The target is the SSB domain of the single-stranded DNA-binding protein of Rickettsia prowazekii.

Target sequence: LNKVILIGNVGRDPEIRTTGEGKKIINLSLATTETWKDRITSERKERTEWHRVVIFSEGLVSIVERYVTKGSKLYIEGSLQTRKWNDNSGQEKYTTEVVLQNFNSQL

The binder is an antibody Fv, starting from: VH: QVQLVQSGAEVKKPGASVKVSCKAFGYTDFFGMIHWVRQAPGQGLEWVGWIITDSGETNYAQKFQGRVTMTRDTSISTAYMELSRLRSDDTAVYYCARAASITLALAIWGQGTMVTVSS VL: DIQMTQSPSSVSASVGDRVTIACRASESSILGFNWYQQRPGKAPQLLIYAADFLQSGVPSRFSGSGSGTDFTLTINSLQPEDFATYYCQQSSLDTSTFGGGTKLEIK

A model of the two together, with the target as the first chain:
């Protein structure tokens, strides 16, 4: 099982990219914020984590392109994928993303 | 493949509580957002709230705040809705439904549970 | 809270007819706008999501559209199985509201 659930806010307007085959892909930056009370000080604490979300699903891409902007609060179900790439200096880099491949595949 | 099966009909007196169950079948169908929607006889659909089964986080419609509690047992893939201090106008079919990513469309529905509140 | 005004409350039509059902939202939003069909004695079933995207397995004679706060469901060439009640829905993480329903009856 490879399943990720996020509720968070979009950090910037979604980026739209087109593949060599003409298919649109959306990149989102999604913030999740946890809050808790410090056990020792009783202060409210907050931690924000940023998630890279990639949307391949044609139906969801169309929806996100039309209606999702910075600050939008979204419910996301996806899977983790880690891809390898080389930076400008030739060093190998790894990026972990939450991927939405097909909306209908969850039915 | 993906299926929500609800507990059987209930008859209750005013002032009592009822707890409806919703069991999920399929390896990913339980882990997510479950909505509860009710329908009084001859009436339309009314949203009650949702639960994220993984975290237990809930959100209830204002009308039900203070009377409804949604819970889950992840070990048996089952979500619950409990409604307290029942009134005759709580008589309805109660549905659970699985929400989709982003759109929150209710793509998979349980068969419904009739709850009758009568003196 | 968002108000949903659905019209008509009922419509009589014959097999082969074209029927249009309207829904008006008090606020403009397409992201969480969905349509459902409910046959007597059955649970609702999703037809259309995000205003105009057809759910998998739904016949192509069903279509949705929306502009601003006004949304429609159109059924082309009615079939006997289409005689049911139809609901629009506006959904967000904070709340969800359904229209009052439209009962489609055989003439």

Numbering runs sequentially along each chain, not by an antibody scheme. The target's site combines a strand surface, including Ile7, Tyr75 and Glu77, with a helix bearing Ile63, Arg66 and Tyr67. The starting heavy chain lies mainly against the strands and the light chain mainly against the helix. All structures and binding effects described here come from computation, not measurement.

## Mutant 1

Does heavy-chain Phe31Ile with light-chain Ser29Ile hurt binding? No, it is predicted to help, and this mutant becomes the current lead. Heavy-chain Ile31 keeps the backbone hydrogen bond to target Lys3 and adds packing against it. Light-chain position 29 makes no lasting contact either way, so Ile31 is the likelier contributor, though neither mutation is tested alone here.

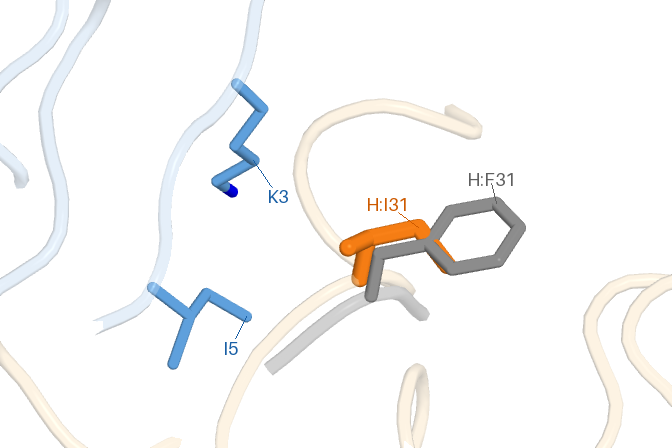
Heavy-chain Phe31Ile near target Lys3 and Ile5, with the old side chain gray, the new one orange and target residues blue. Throughout, dashed lines are the polar contacts of just the one model drawn; the text follows the consensus of the predictions, so the two can differ.

## Mutant 2

Does binding rise after heavy-chain Gly32Leu/Met33Arg/Ile52Val? No, predicted binding falls sharply. Arg33 still rests on target Tyr75 but loses the backbone hydrogen bond to it, while the shorter Val52 gives up packing against target Ile5, Ile7 and Tyr75. Leu32 only grazes the surface. A looser hold on the strands probably explains the loss.

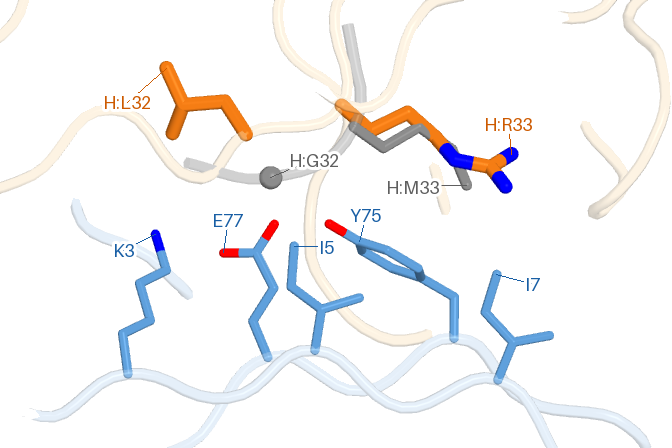
Heavy-chain Gly32Leu/Met33Arg near target Lys3, Tyr75 and Glu77.

## Mutant 3

Does heavy-chain Arg98Tyr/Ile102Tyr with light-chain Leu93Met improve the fit? No, predicted binding is far worse. Tyrosine cannot reproduce Arg98's salt bridge to target Glu77, and the replaced Ile102 and Leu93 both sit against the strands in the current lead. The mutant has no reliable pose, so its contacts are unknown.

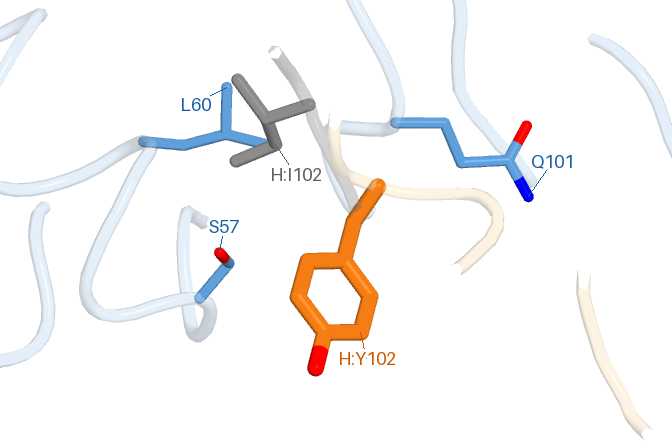
Heavy-chain Ile102Tyr with target Ser57, Leu60 and Gln101, the old binder overlaid on the new pose.

## Mutant 4

Is heavy-chain Leu104Ile with light-chain Asp52Trp/Leu93Glu a favourable change? No, it is predicted to be strongly unfavourable. It removes Asp52's salt bridge to target Arg66, puts a charge where Leu93 meets target Ile7 and Lys73, and reshapes a side chain touching target Tyr75. Any of these could matter, but the new pose is too uncertain to tell.

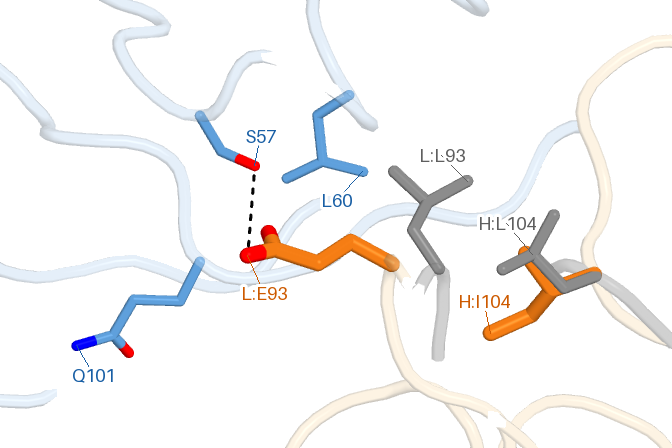
Light-chain Leu93Glu and heavy-chain Leu104Ile with target Ser57, Leu60 and Gln101, the old binder overlaid on the new pose.

## Mutant 5

Does heavy-chain Ile31Phe with light-chain Leu31Met/Ala51Val make a weaker binder? No, predicted binding is about the same, and the current lead stays. Heavy-chain Phe31 trades packing on target Lys3 for Leu1, while light-chain Met31 adds target Ile63 and Val51 hardly engages. Either restoring phenylalanine costs little or the other changes offset it.

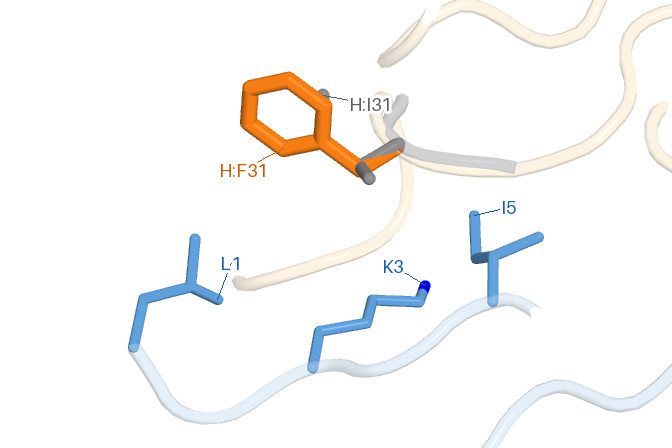
Heavy-chain Ile31Phe near target Leu1, Lys3 and Ile5.

## Mutant 6

Does heavy-chain Asp29Gln with light-chain Ala51Phe/Gln55Phe hurt binding? No, modelled binding is essentially unchanged, and the mutations are not kept. Phe51 and Phe55 settle against target Tyr67 and Leu107 respectively, while Gln29 remains peripheral. Heavy-chain Thr103 loses target Ile63, which may cancel the added packing.

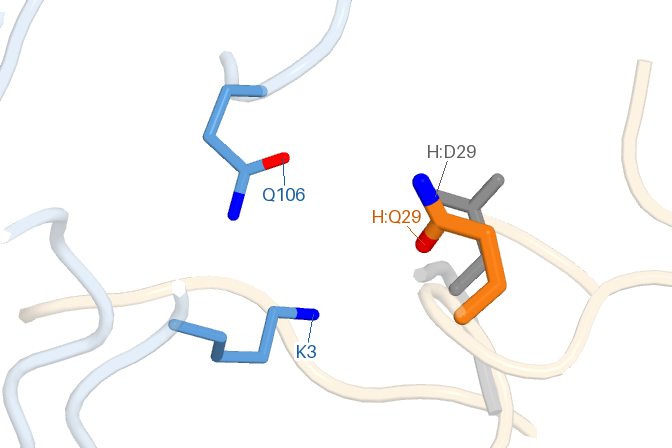
Heavy-chain Asp29Gln near target Lys3 and Gln106.

## Mutant 7

Does binding rise after heavy-chain Asp29Ala/Ser101Pro with light-chain Leu31Tyr? No, the prediction stays flat, leaving the current lead in place. Pro101 exchanges serine's hydrogen bond to the target Glu77 backbone for packing against Glu77 and Phe103. Tyr31 keeps target Tyr67 and bonds to the Lys73 backbone, while Ala29 makes no steady contact. These gains and losses appear to balance.

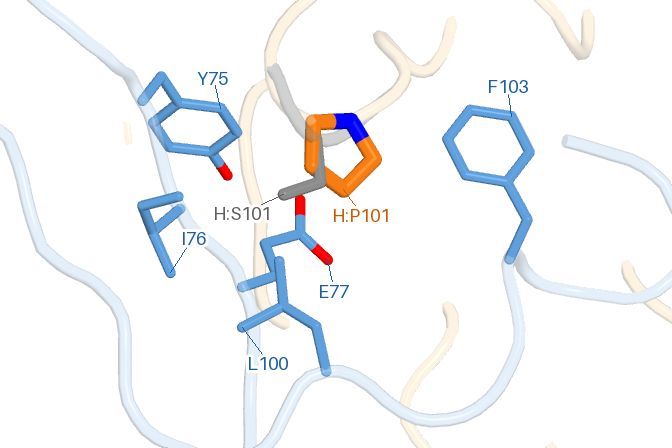
Heavy-chain Ser101Pro near target Tyr75, Glu77 and Phe103.

## Mutant 8

Does heavy-chain Ile31Gln/Arg98Phe/Ala100Leu improve complementarity? No, computed binding worsens greatly. Phe98 and Leu100 both reach target Phe103, but the salt bridge to target Glu77 disappears, as does position 31's backbone hydrogen bond to target Lys3. Heavy-chain Ile102 also leaves target Ile76. New hydrophobic contacts seem a poor substitute for these anchors.

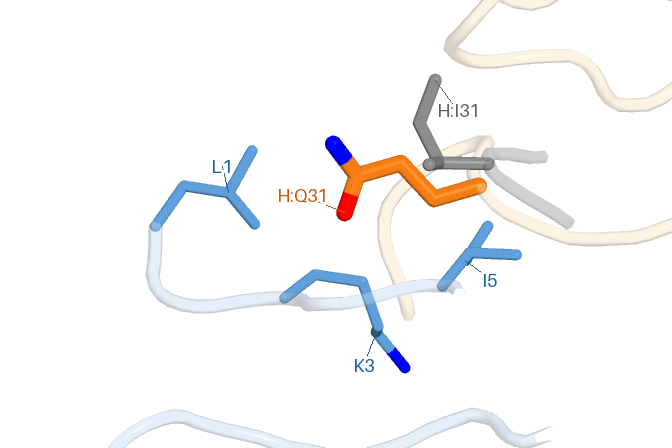
Heavy-chain Ile31Gln near target Leu1, Lys3 and Ile5.

## Mutant 9

Is heavy-chain Glu57Leu with light-chain Ile30Arg/Leu31Phe favourable? Yes, slightly in the prediction, and it becomes the current lead. Where Ile30 only brushes target Tyr67, the long, polar Arg30 hydrogen-bonds to that residue's backbone and to Thr69. The broader Phe31 extends packing from target Tyr67 to Val68 and Leu74, and Leu57 just reaches target Ile7. The light-chain pair plausibly supplies the gain, but is not isolated.

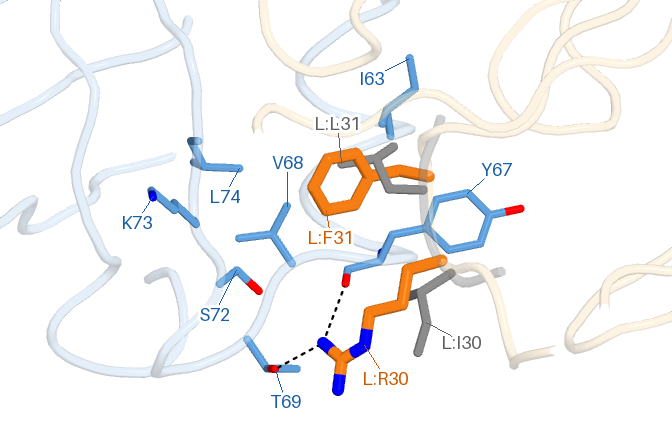
Light-chain Ile30Arg/Leu31Phe near target Tyr67, Val68, Thr69 and Leu74.

## Mutant 10

Does heavy-chain Asp54Leu/Ser101Pro with light-chain Phe53Tyr make a weaker binder? No, it is predicted to be slightly stronger and takes over as the current lead. Leu54 gives target Ile5 a hydrophobic partner, and Pro101 trades its predecessor's hydrogen bond for packing along target Tyr75, Ile76 and Glu77. Tyr53 preserves the ring's helix contacts and adds hydrogen bonds to target Ser62 and Arg66. Proline also appears in the neutral mutant 7, so it cannot be credited alone.

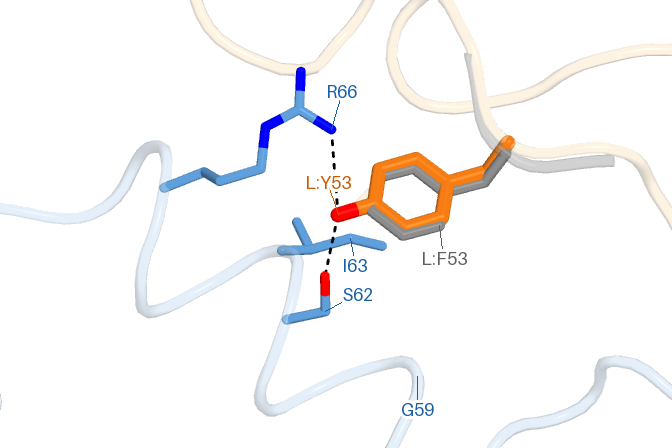
Light-chain Phe53Tyr near target Ser62, Ile63 and Arg66.

## Mutant 11

Does heavy-chain Asp29Ser with light-chain Arg30Gly/Ala51Val hurt binding? No, predicted binding hardly moves, and the current lead stands. Ser29 gives up a salt bridge to target Lys3 but escapes the like charge of Glu77 and touches Leu107. Gly30 loses the hydrogen bonds to target Thr69 and Ser72, suggesting that they are dispensable. Val51 remains marginal.

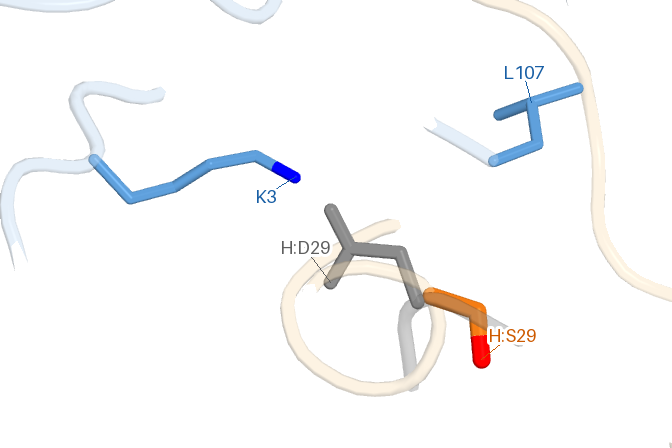
Heavy-chain Asp29Ser near target Lys3 and Leu107.

## Mutant 12

Does binding rise after heavy-chain Ile102Phe with light-chain Tyr49Met/Leu93Trp? No, it is predicted to fall. Phe102 reaches further across the target's hydrophobic residues, yet both it and heavy-chain Met33 lose their backbone hydrogen bonds to target Tyr75. Trp93 also loses Tyr75, and Met49 swaps target Ile63 and Phe103 for Leu107. Extra bulk may be displacing the binder from the strand.

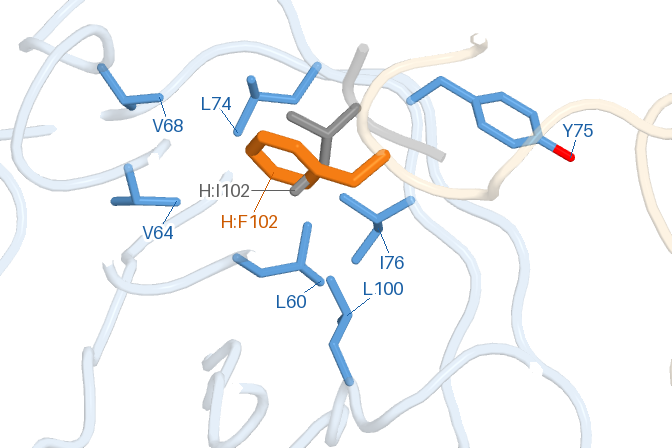
Heavy-chain Ile102Phe near target Leu60, Val64, Leu74 and Ile76.

## Mutant 13

Does heavy-chain Ile108Tyr with light-chain Arg30Asn/Ala50Met improve the fit? No, modelled binding is about level, so nothing carries forward. Tyr108 adds a hydrogen bond to the target Ser105 backbone, and Met50 adds packing against target Tyr67. Perhaps offsetting this, Asn30 lacks arginine's hydrogen bonds and heavy-chain Thr103 leaves target Ile63.

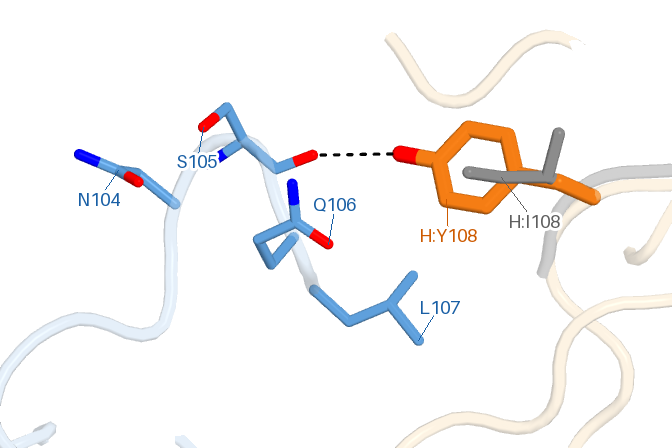
Heavy-chain Ile108Tyr near target Ser105 and Leu107.

## Mutant 14

Is light-chain Ile29Val/Phe31Tyr/Ala51Val favourable? It is predicted to be neutral and is not retained. Tyr31 stays on target Tyr67 but exchanges Leu74 for Ile63, and light-chain Arg30 shifts its bonding from target Thr69 and Ser72 to the Tyr67 backbone. Neither valine engages much. This edge seems to tolerate several arrangements.

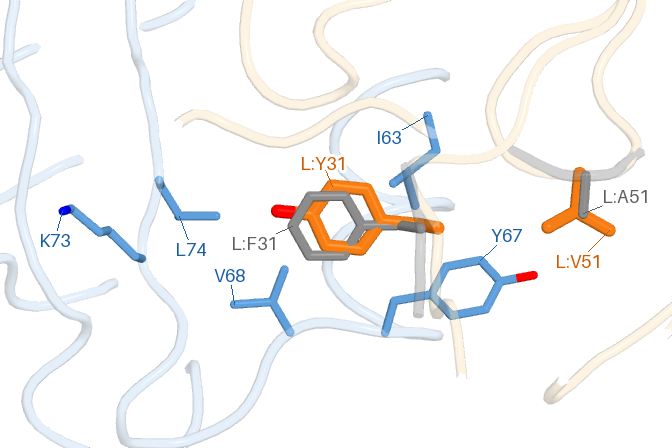
Light-chain Phe31Tyr/Ala51Val near target Ile63, Tyr67 and Leu74.

## Mutant 15

Does heavy-chain Gly32Arg/Met33Leu/Ile102Gln make a weaker binder? Yes, a far weaker one by prediction. Arg32 brings positive charge near target Lys3, and positions 33 and 102 lose their backbone hydrogen bonds to target Tyr75. Gln102 bonds to the target Glu77 backbone instead, while heavy-chain Arg98 loses its salt bridge. Repulsion and lost anchoring probably both contribute.

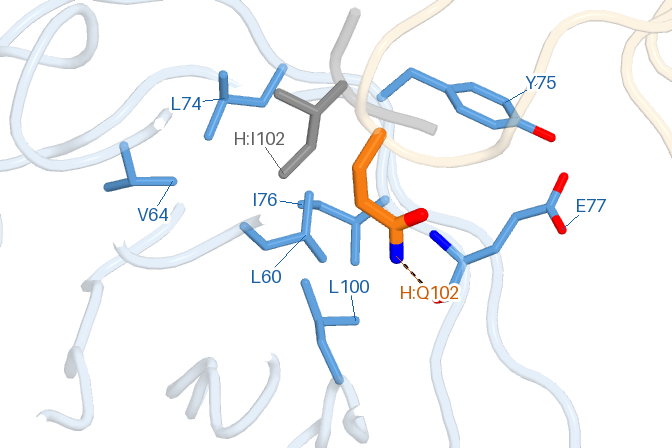
Heavy-chain Ile102Gln near target Leu60, Tyr75, Glu77 and Leu100.

## What the target asks of a binder

The best design is mutant 10: VH: QVQLVQSGAEVKKPGASVKVSCKAFGYTDFIGMIHWVRQAPGQGLEWVGWIITLSGLTNYAQKFQGRVTMTRDTSISTAYMELSRLRSDDTAVYYCARAAPITLALAIWGQGTMVTVSS VL: DIQMTQSPSSVSASVGDRVTIACRASESIRFGFNWYQQRPGKAPQLLIYAADYLQSGVPSRFSGSGSGTDFTLTINSLQPEDFATYYCQQSSLDTSTFGGGTKLEIK

It carries heavy-chain Phe31Ile/Asp54Leu/Glu57Leu/Ser101Pro and light-chain Ser29Ile/Ile30Arg/Leu31Phe/Phe53Tyr. Its interface is confidently modelled, and it is predicted to bind far better than the starting design.

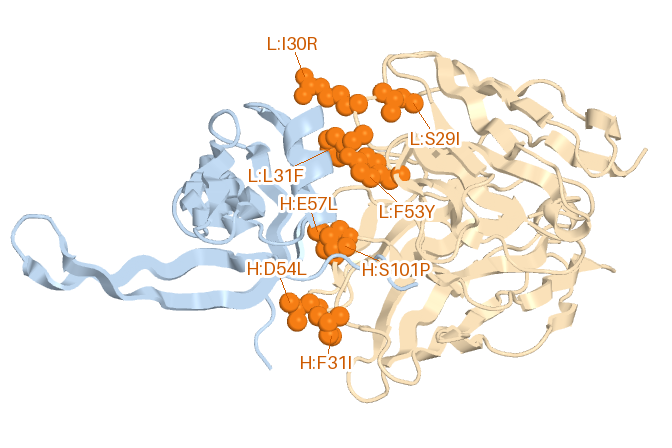
The final complex, with the target pale blue, the binder pale orange and side chains that differ from the start as orange spheres.

The predictions favour preserving the hold on the target strand from Tyr75 to Glu77. Heavy-chain Met33 and Ile102 provide hydrophobic packing and backbone hydrogen bonds, and heavy-chain Arg98 supplies a positive partner for target Glu77. Aliphatic side chains at heavy-chain 52 and 104 and light-chain 93 complete the packing around target Tyr75.

Around this core, the favoured design has nonpolar residues at heavy-chain 31, 54 and 101. On the helix side, it pairs an aromatic light-chain 31 with target Tyr67, an acidic light-chain 52 with target Arg66, and a hydrogen-bonding ring at light-chain 53 with target Ser62 and Arg66. Heavy-chain 29 and light-chain 30 and 51 appear permissive.

The predictions argue against enlarging heavy-chain Gly32, removing the charge at heavy-chain 98, making heavy-chain 102 aromatic or polar, or replacing heavy-chain Met33 or light-chain Leu93, although each warning comes from combined mutations. Extra peripheral contacts bring little predicted benefit and do not make up for a disturbed hold on the strand.